# Fitting a nanobody to ribosomal protein uS8

This site on small ribosomal subunit protein uS8 mixes exposed aliphatic and aromatic side chains with many lysines and arginines. A binder has to cover the greasy patches while leaving the charged groups, and the backbone of the nearby loops, either in water or paired with a polar partner.

The target sequence: MYTDPIADYLTRVRNAVAANHKVVEIPASNLKKEITKILFDQGYILSYKFEQNTVQGSIKIALKYDKDTKEPVIKDIQRISKPGLRKYAGAAKLPRILNGLGIAIVSTSKGLMTGKQAKQLNVGGEVICYVY

The starting nanobody: QVQLQESGGGLVQAGGSLRLSCAASGSIYSVYIMGWYRQAPGKQRELVAHSTIRGRTNYADSVKGRFTISRDNAKNTVYLQMNSLKPEDTAVYYCNALILLRSGILYEYWGQGTQVTVSS

Predicted structure:
């Protein structure tokens, strides 16, 4: 099996940012939509739109760049994975990313959220990626 | 159990150079971010430089052009080459790493620190 839909999503975003594209379009899924909402809420992307242009639908993301330097706002976005192993971490053991400069996106029983949000709700989960 | 072992600190004259290293050991699956922070007496700890698993680097403005971070992923080791050192670089330098353990836990670790003193 060569597919990890979350890794594919993150790679498409990373590649589009590296190529200085204004928009990236990615096949939709519920988990990808949740990640997209977090990226917008945390200020990493300019905007997004969910389109039902196919049965699966698509996600259009307007990528964000610094107006003066032209550098992307997303500096790095990285899938956290270990084949064959998924591990719940308690709220107290959720990591800070770059001492707070970035965010962790965490899958919890209460949904997908940032590591900071999970700590505030005192819920644990699995870190699926980080962004900074 | 993870340990970050720092080395390379010491006393050096202004204008001189030092090379810090930090090796991560333990039940490590991947090291995603490694880097250096520093803390001078009476000041807050500040970022110096970091390097990600994809090779992306970032530097504090105060050290750009003088310091170079590099890493050896096979050894889980990060290096900080510090050139053109100034008395204001005097601080305890801490290794910092974001590590995915073989158990699947992702956590942030800190070294014990190594003293760098730059005499005028």
């Amino acid at each position: 099996m060569y597919t990890d839909p979350i890794a594919d999503y993150l790679t498409r975003v990373r590649n589009a940012v590296a190529a200085n594209h204004k928009v990236v379009e990615i096949p939709a899924s519920n988990l990808k939509k949740e990640i997209t909402k977090i990226l917008f809420d945390q200020g990493y992307i300019l905007s997004y739109k969910f389109e039902q242009n196919t049965v699966q639908g698509s996600i259009k993301i307007a990528l964000k760049y610094d107006k003066d330097t032209k550098e992307p706002v997303i500096k790095d976005i990285q899938r956290i994975s270990k084949p064959g192993l998924r591990k719940y971490a308690g709220a107290a053991k959720l990591p800070r990313i770059l001492n707070g400069l970035g965010i962790a996106i965490v899958s919890t029983s209460k949904g997908l959220m940032t590591g900071k949000q999970a700590k505030q709700l005192n819920v644990g989960g699995e870190v699926i990626c980080y962004v900074y | 159990q993870v340990q970050l072992q720092e080395s390379g600190g010491g006393l050096v004259q202004a204008g001189g150079s030092l090379r810090l290293s930090c090796a991560a050991s333990g039940s490590i699956y991947s090291v995603y971010i490694m880097g250096w922070y520093r803390q001078a007496p009476g000041k807050q700890r500040e970022l110096v430089a970091h390097s990600t698993i994809r090779g992306r680097t970032n530097y504090a403005d105060s050290v750009k052009g003088r310091f170079t971070i590099s890493r050896d992923n096979a050894k889980n080791t990060v290096y900080l080459q510090m050139n053109s050192l100034k008395p204001e670089d005097t601080a305890v330098y801490y290794c910092n790493a974001l590590i995915l353990l073989r158990s699947g836990i992702l956590y942030e670790y800190w070294g014990q620190g190594t003293q760098v003193t730059v005499s005028s």

All structures and binding outcomes here are computational estimates, with no measurement behind them. Numbering is sequential along each chain and follows no antibody scheme. A script chooses the substitutions, always in the binder, and applies them to the running best, which is initially the starting nanobody.

## Candidate 1

In CDR3, serine 103 goes to arginine and leucine 106 to isoleucine. The serine grazes target Leu85 and Lys87, while the leucine rests against target Ile80, Pro95 and Val127. The modelled interface deteriorates sharply, leaving no reliable placement of the binder. An arginine near a lysine, or branching closer to the backbone at 106, could be responsible.

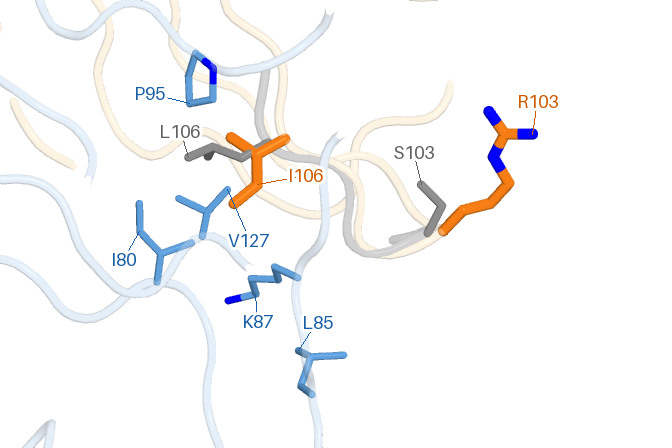
Leucine 106 to isoleucine and serine 103 to arginine near target Ile80, Lys87 and Pro95, with old side chains gray, new ones orange and target residues blue. These views use one predicted model apiece and draw its polar contacts as dashes; the discussion ignores those that don't recur across predictions.

## Candidate 2

The substitutions are tyrosine 32 to glycine in CDR1 and arginine 54 to serine in CDR2. The tyrosine covers target Gln78, Ile80 and Tyr130, and the arginine lies against target Arg14 despite their like charges. This pair comes out far behind in the prediction, without a trustworthy pose. Losing the ring plausibly outweighs any relief from repulsion.

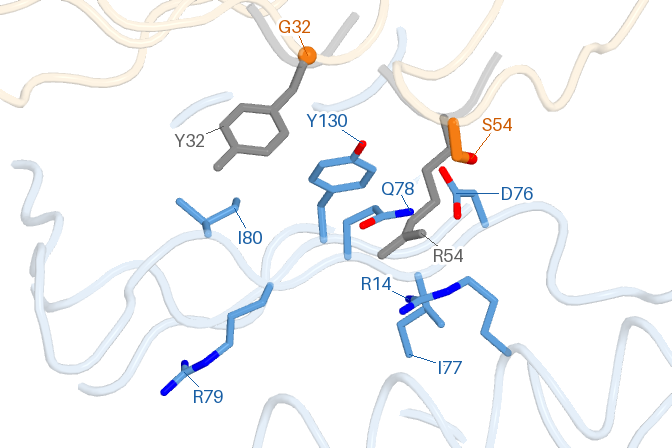
Tyrosine 32 to glycine and arginine 54 to serine, with target Arg14, Gln78, Ile80 and Tyr130.

## Candidate 3

Isoleucine 33, a CDR1 residue lying on target Leu98 and Tyr130, changes to tryptophan. With it come serine 103 to glutamine at the margin and leucine 106 to phenylalanine over target Ile80, Pro95 and Val127. The set is predicted to destabilize the complex severely. No dependable arrangement emerges, perhaps because the two rings need too much room.

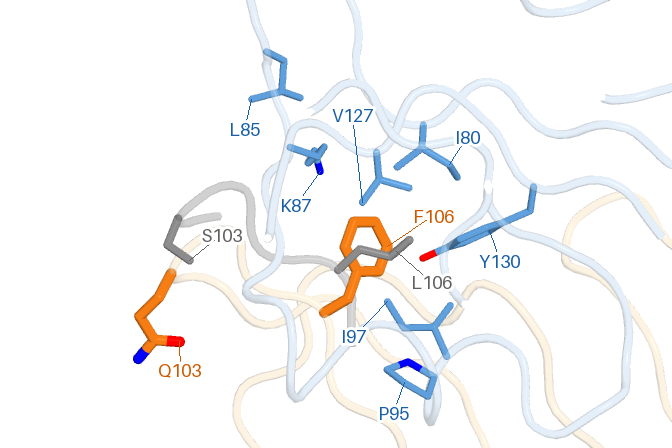
Leucine 106 to phenylalanine and serine 103 to glutamine, beside target Ile80, Lys87, Pro95 and Val127.

## Candidate 4

Tyrosine 32 to phenylalanine removes a hydroxyl beside target Gln78, Ile80 and Tyr130, and isoleucine 105 to leucine reshapes a CDR3 residue that brushes target Lys87. The modelled interface deteriorates greatly. The pose is uncertain, so no contacts explain why such conservative changes cost so much.

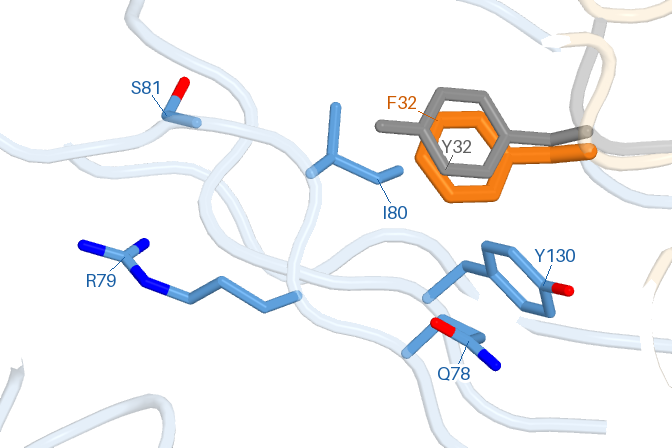
Tyrosine 32 to phenylalanine, near target Gln78, Ile80 and Tyr130.

## Candidate 5

Here tyrosine 29 changes to isoleucine in CDR1 and leucine 100 to aspartate in CDR3. The old residues lean on target Lys82 and Ile80, respectively. The candidate falls far behind in the prediction and cannot be placed with confidence. A carboxylate against a hydrophobic side chain is a likely liability, since it sheds water without gaining a partner.

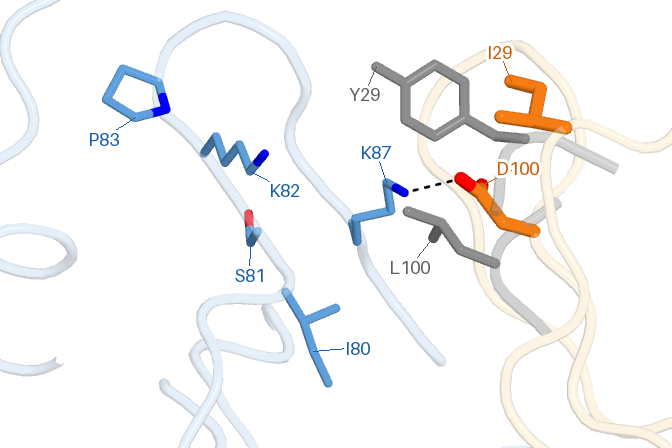
Leucine 100 to aspartate and tyrosine 29 to isoleucine, with target Ile80 and Lys82.

## Candidate 6

Arginine 54 to serine, beside target Arg14, joins arginine 102 to aspartate and tyrosine 107 to glycine in CDR3. The backbone of binder Arg102 hydrogen-bonds to target Lys82, and the tyrosine meets target Lys93. Together they are predicted to destabilize the complex greatly, and no clear pose results. Glycine may both remove packing and loosen the loop.

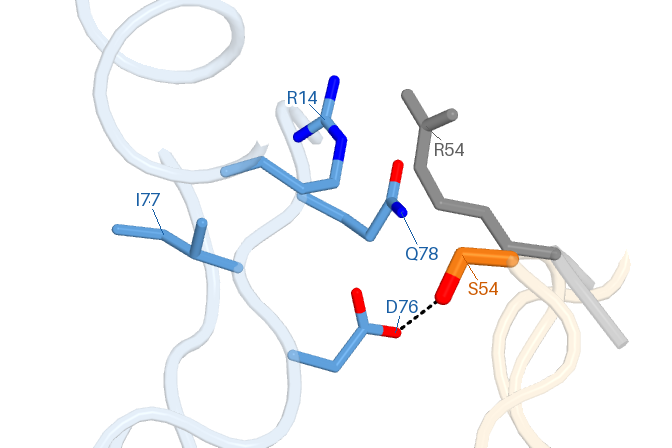
Arginine 54 to serine, near target Arg14, Asp76 and Gln78.

## Candidate 7

Isoleucine 53 goes to arginine in CDR2, with leucine 106 to proline and glutamate 108 to aspartate in CDR3. The isoleucine skims target Gln78, the leucine covers target Ile80, Pro95 and Val127, and the glutamate forms a salt bridge with target Arg96. The modelled interface improves, and this becomes the running best.

The nanobody shifts on the site. Its Arg53 has no steady partner and its Pro106 keeps only target Ile80, but its Asp108 hydrogen-bonds to the backbone of target Leu98 and Asn99. In the framework, binder Tyr37 bonds to the target Leu98 backbone and binder Leu47 reaches target Leu101. CDR1 gains target Tyr132 while giving up Lys82, Gln78 and Ile80. The shorter acid may let the binder settle closer to the target loop, though no substitution is tested alone.

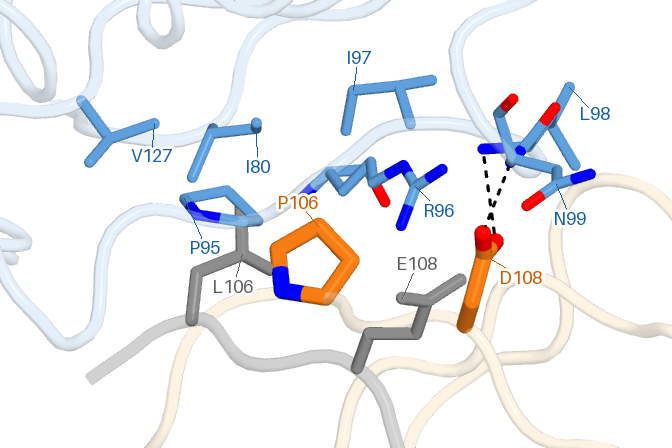
Glutamate 108 to aspartate and leucine 106 to proline, with target Ile80, Arg96, Leu98 and Asn99.

## Candidate 8

The substitutions are isoleucine 33 to valine and isoleucine 105 to leucine. In the shifted pose, the first isoleucine touches target Leu98, Tyr130 and Tyr132, and the second target Lys87, Pro95 and Val127. The pair comes out ahead in the prediction and is carried forward.

The valine releases target Tyr130 and the leucine releases target Pro95, while binder Thr52 gains target Tyr132. A better fit of shapes seems likelier than greater coverage. Leucine 105 also appears in candidate 4, so its value may depend on the pose or the accompanying change.

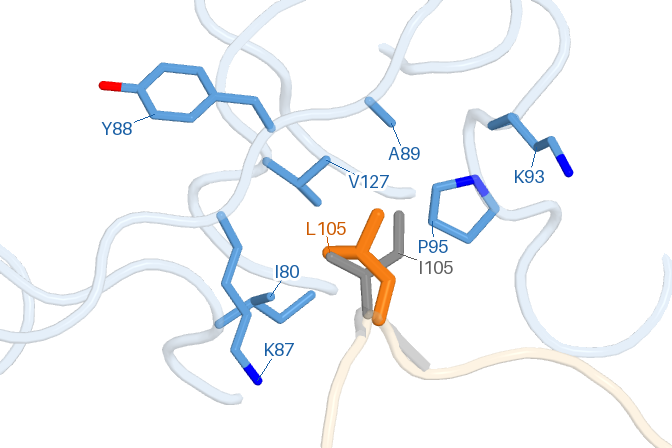
Isoleucine 105 to leucine, among target Lys87, Pro95 and Val127.

## Candidate 9

Tyrosine 32, now resting on target Tyr130, changes to valine, and arginine 54, still close to target Arg14, to serine. The modelled interface deteriorates markedly. Valine keeps the Tyr130 contact and serine finds no steady partner, but hydrogen bonds vanish between binder Asn58 and target Tyr132, and between the binder Gly104 backbone and target Lys87. The disturbance seems to spread beyond the substituted positions.

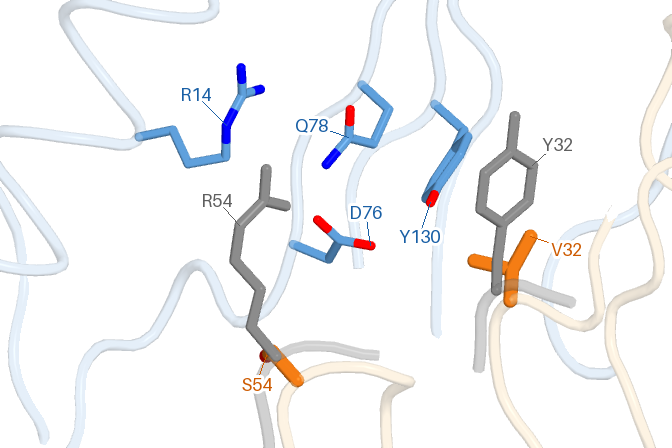
Tyrosine 32 to valine and arginine 54 to serine, with target Arg14 and Tyr130.

## Candidate 10

Two hydroxyls are removed through tyrosine 32 to phenylalanine and tyrosine 107 to phenylalanine. The first ring touches target Tyr130, and the second lies on target Pro95 and hydrogen-bonds to the target Lys93 backbone. This candidate comes out behind in the prediction. Binder Phe32 adds target Gln78, but binder Phe107 only grazes Lys93, and the backbone bond to target Lys87 is lost. Position 107 is the likelier cause, as its hydroxyl may hold the ring in place.

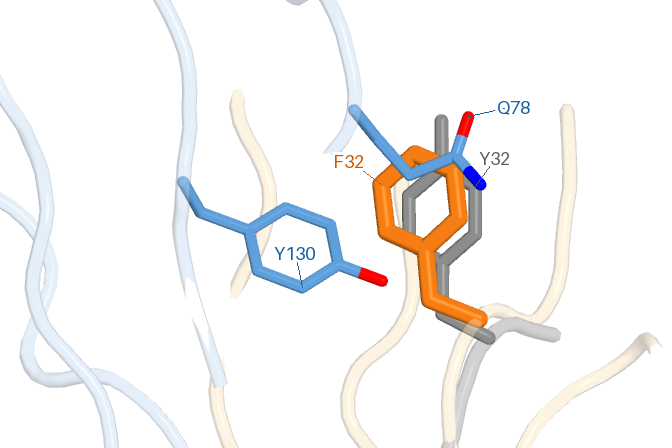
Tyrosine 32 to phenylalanine, beside target Gln78 and Tyr130.

## Candidate 11

Tyrosine 32 to tryptophan comes with glycine 104 to proline and proline 106 to valine. The old residues meet target Tyr130, Lys87 and Ile80, respectively, the glycine through a backbone hydrogen bond. These changes are predicted to destabilize the complex strongly, with no credible pose. Proline lacks glycine's amide hydrogen and flexibility, so CDR3 may be distorted.

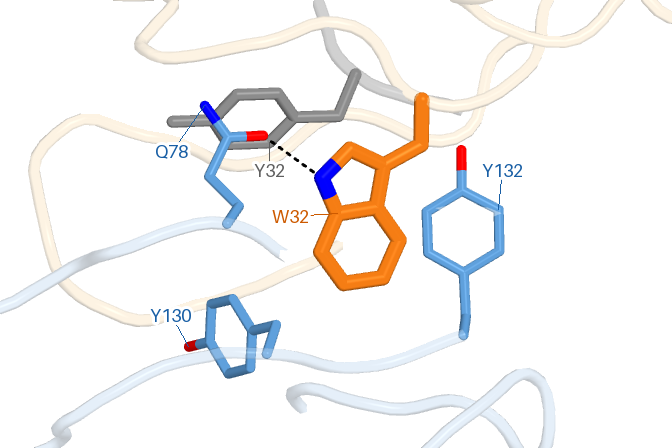
Tyrosine 32 to tryptophan, near target Gln78, Tyr130 and Tyr132.

## Candidate 12

Arginine 56 goes to glutamine in CDR2, with leucine 98 to tyrosine and aspartate 108 to glutamate in CDR3. The arginine forms a salt bridge with target Glu71, the leucine sits against target Ile97, Leu98 and Tyr130, and the aspartate holds the adjacent target backbone. The modelled interface deteriorates severely and the placement becomes unreliable. A lost charge pair, crowding or an overlong acid could each contribute.

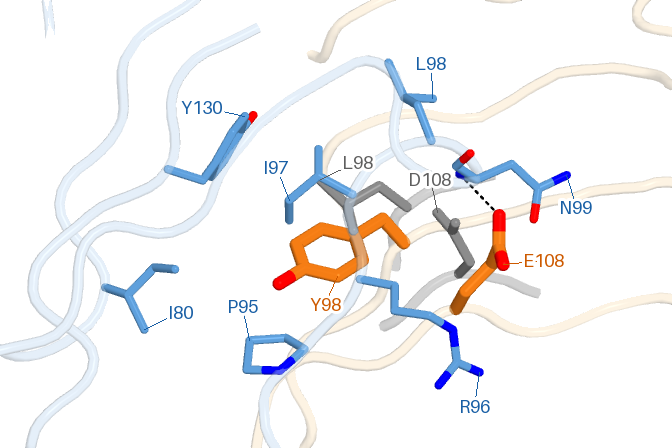
Binder leucine 98 to tyrosine and aspartate 108 to glutamate, with target Ile97, Leu98, Asn99 and Tyr130.

## Candidate 13

Binder leucine 98 changes to serine and proline 106 to threonine. The leucine contacts target Ile97, Leu98 and Tyr130, and the proline target Ile80. In the prediction this pair lands far behind, again without a secure pose. Small hydroxyl-bearing side chains probably make poor cover for this hydrophobic surface.

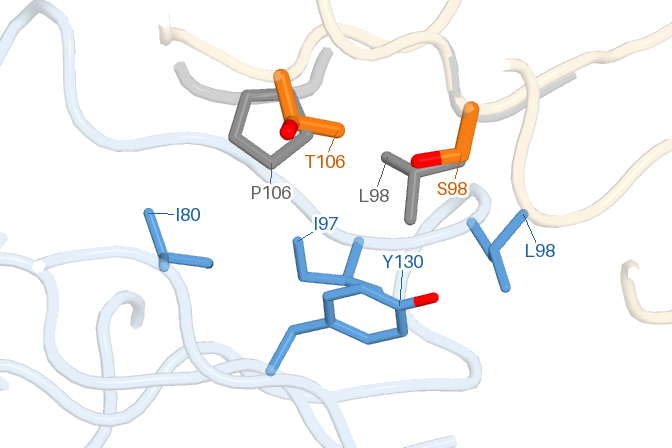
Binder leucine 98 to serine and proline 106 to threonine, laid onto the earlier design's pose beside target Ile80, Ile97, Leu98 and Tyr130.

## Candidate 14

This candidate combines tyrosine 32 to phenylalanine, threonine 52 to phenylalanine and leucine 100 to arginine. The tyrosine touches target Tyr130, the CDR2 threonine lies against target Lys75 and Tyr132, and the leucine scarcely reaches target Lys87. The set is predicted to stabilize the complex and becomes the running best.

Binder Phe32 moves to target Gln78, Phe52 keeps the threonine's partners, and Arg100 only brushes target Arg79 and Ile80. Binder Pro106 gains packing and a backbone hydrogen bond with target Tyr130. Binder Leu98 reaches target Tyr132 as binder His50 lets go of it. The ring at 52 may cover the neighboring lysine and tyrosine more fully, but the credit cannot be divided among the three.

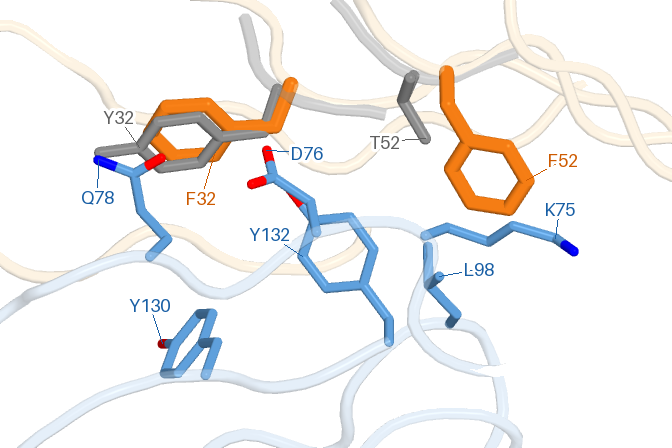
Threonine 52 to phenylalanine and tyrosine 32 to phenylalanine, with target Lys75, Gln78, Tyr130 and Tyr132.

## Candidate 15

Histidine 50, a CDR2 residue on target Leu98, goes to tryptophan, alongside arginine 56 to valine and glycine 104 to aspartate. The arginine pairs with target Glu71 and lies along Pro72 and Lys75, while the glycine skims target Lys87. The modelled interface deteriorates steeply. Tryptophan adds target Leu101 and aspartate stays peripheral, but valine hardly reaches Lys75. Losing the arginine's salt bridge and packing is the most evident cost.

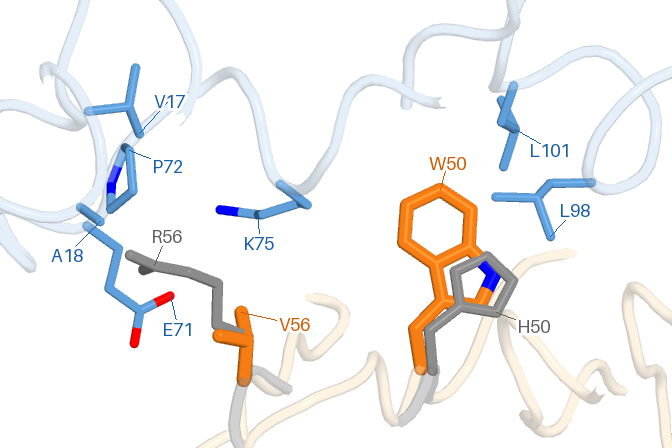
Arginine 56 to valine and histidine 50 to tryptophan, with target Glu71, Lys75, Leu98 and Leu101.

## Candidate 16

The substitutions are histidine 50 to tyrosine over target Leu98, arginine 56 to serine at the bridge to target Glu71, and leucine 105 to threonine against target Lys87 and Val127. The candidate comes out far behind in the prediction. Tyrosine adds target Leu101, but serine retains only target Lys75, threonine makes just glancing contacts, and binder Tyr107 loses its hold on target Lys93 and Pro95. Both CDR2 and CDR3 probably lose support.

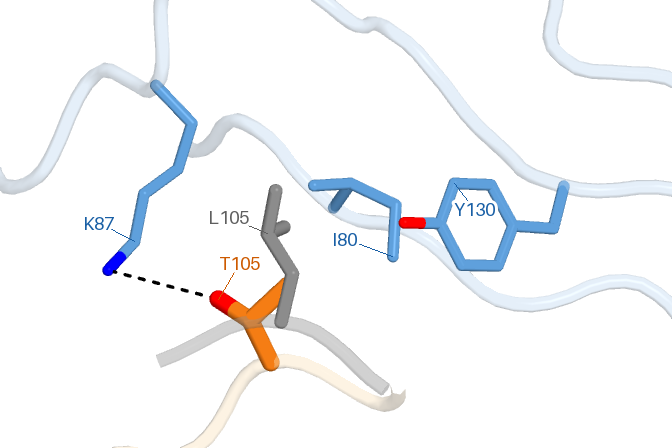
Leucine 105 to threonine, with the old binder laid onto the new pose near target Ile80, Lys87 and Tyr130.

## Candidate 17

In CDR2, arginine 53 goes to proline and asparagine 58 to tyrosine, at positions that lightly touch target Gln78 and Lys75. Leucine 105, on target Lys87 and Val127, changes to histidine. The combination is predicted to destabilize the complex greatly. Proline and tyrosine engage little, yet histidine keeps the leucine's partners, adds target Tyr88 and Ala89, and bonds to the Tyr88 backbone. The contacts do not explain the result, though loop strain or burial of a polar ring might.

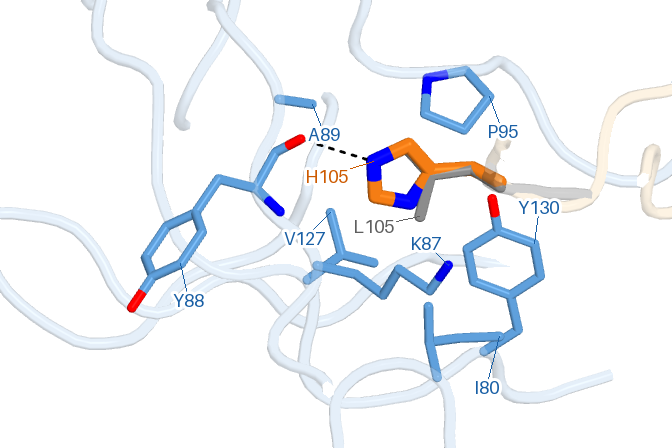
Leucine 105 to histidine, among target Lys87, Tyr88, Ala89 and Val127.

## Candidate 18

Valine 33 to isoleucine accompanies asparagine 58 to serine and glycine 104 to aspartate. The valine sits on target Leu98 and Tyr132, and the others graze target Lys75 and Lys87, respectively. The modelled interface deteriorates. All three positions keep their partners, and binder Arg54 even gains a salt bridge to target Asp76, so the contacts offer no clear reason.

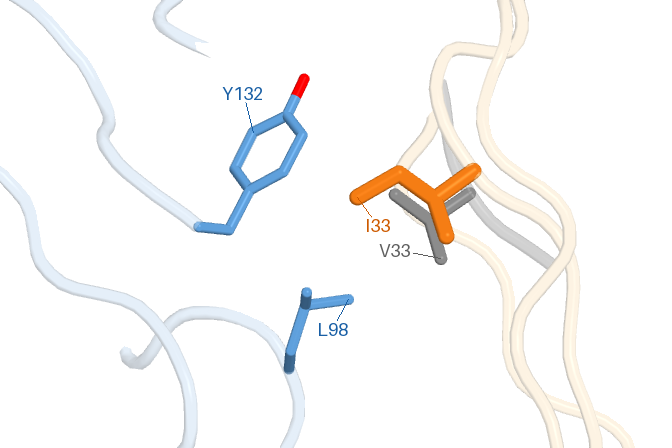
Valine 33 to isoleucine, beside target Leu98 and Tyr132.

## What this target asks of a binder

The overall best is candidate 14, which also carries the substitutions of candidates 7 and 8. It comes out far ahead of the start in the prediction, with a confidently modelled interface.

Its sequence: QVQLQESGGGLVQAGGSLRLSCAASGSIYSVFVMGWYRQAPGKQRELVAHSFRRGRTNYADSVKGRFTISRDNAKNTVYLQMNSLKPEDTAVYYCNALIRLRSGLPYDYWGQGTQVTVSS

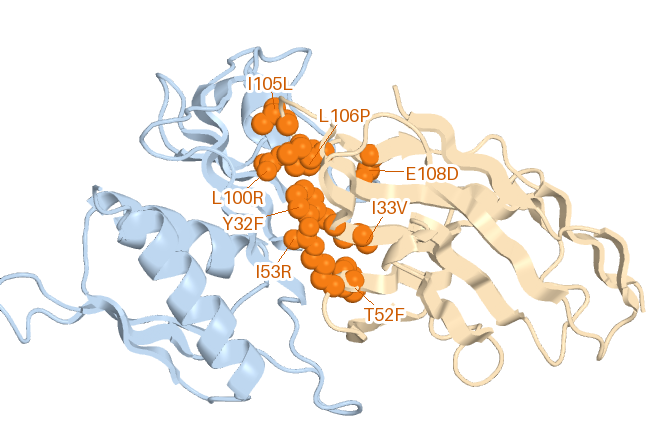
The whole final complex, with the target pale blue, the binder pale orange and side chains that differ from the start as orange spheres.

Because substitutions always come in groups, preferences at single positions remain inferences. The predictions favor hydrophobic cover for target Leu98, Tyr130 and Tyr132, supplied by compact side chains at binder Val33, Leu98 and Pro106 and a ring at Phe52. Binder Leu105 extends that cover to target Val127, and framework Leu47 to target Leu101, while binder Phe32 rests on target Gln78.

Around this center, they favor polar groups of the appropriate reach: binder Asp108 and Tyr37 for the backbone around target Leu98, the binder Tyr107 hydroxyl for the target Lys93 backbone, and a long, positive Arg56 for target Glu71.

They disfavor combinations that shorten binder Arg56, put polar residues at binder positions 98 or 105, strip the ring from 32, or replace Gly104. Designs that trade binder Arg54 for serine also fall behind, despite removing a like-charge pair. Above all, the predictions favor keeping the central packing and its polar anchors together over adding contacts at the edge.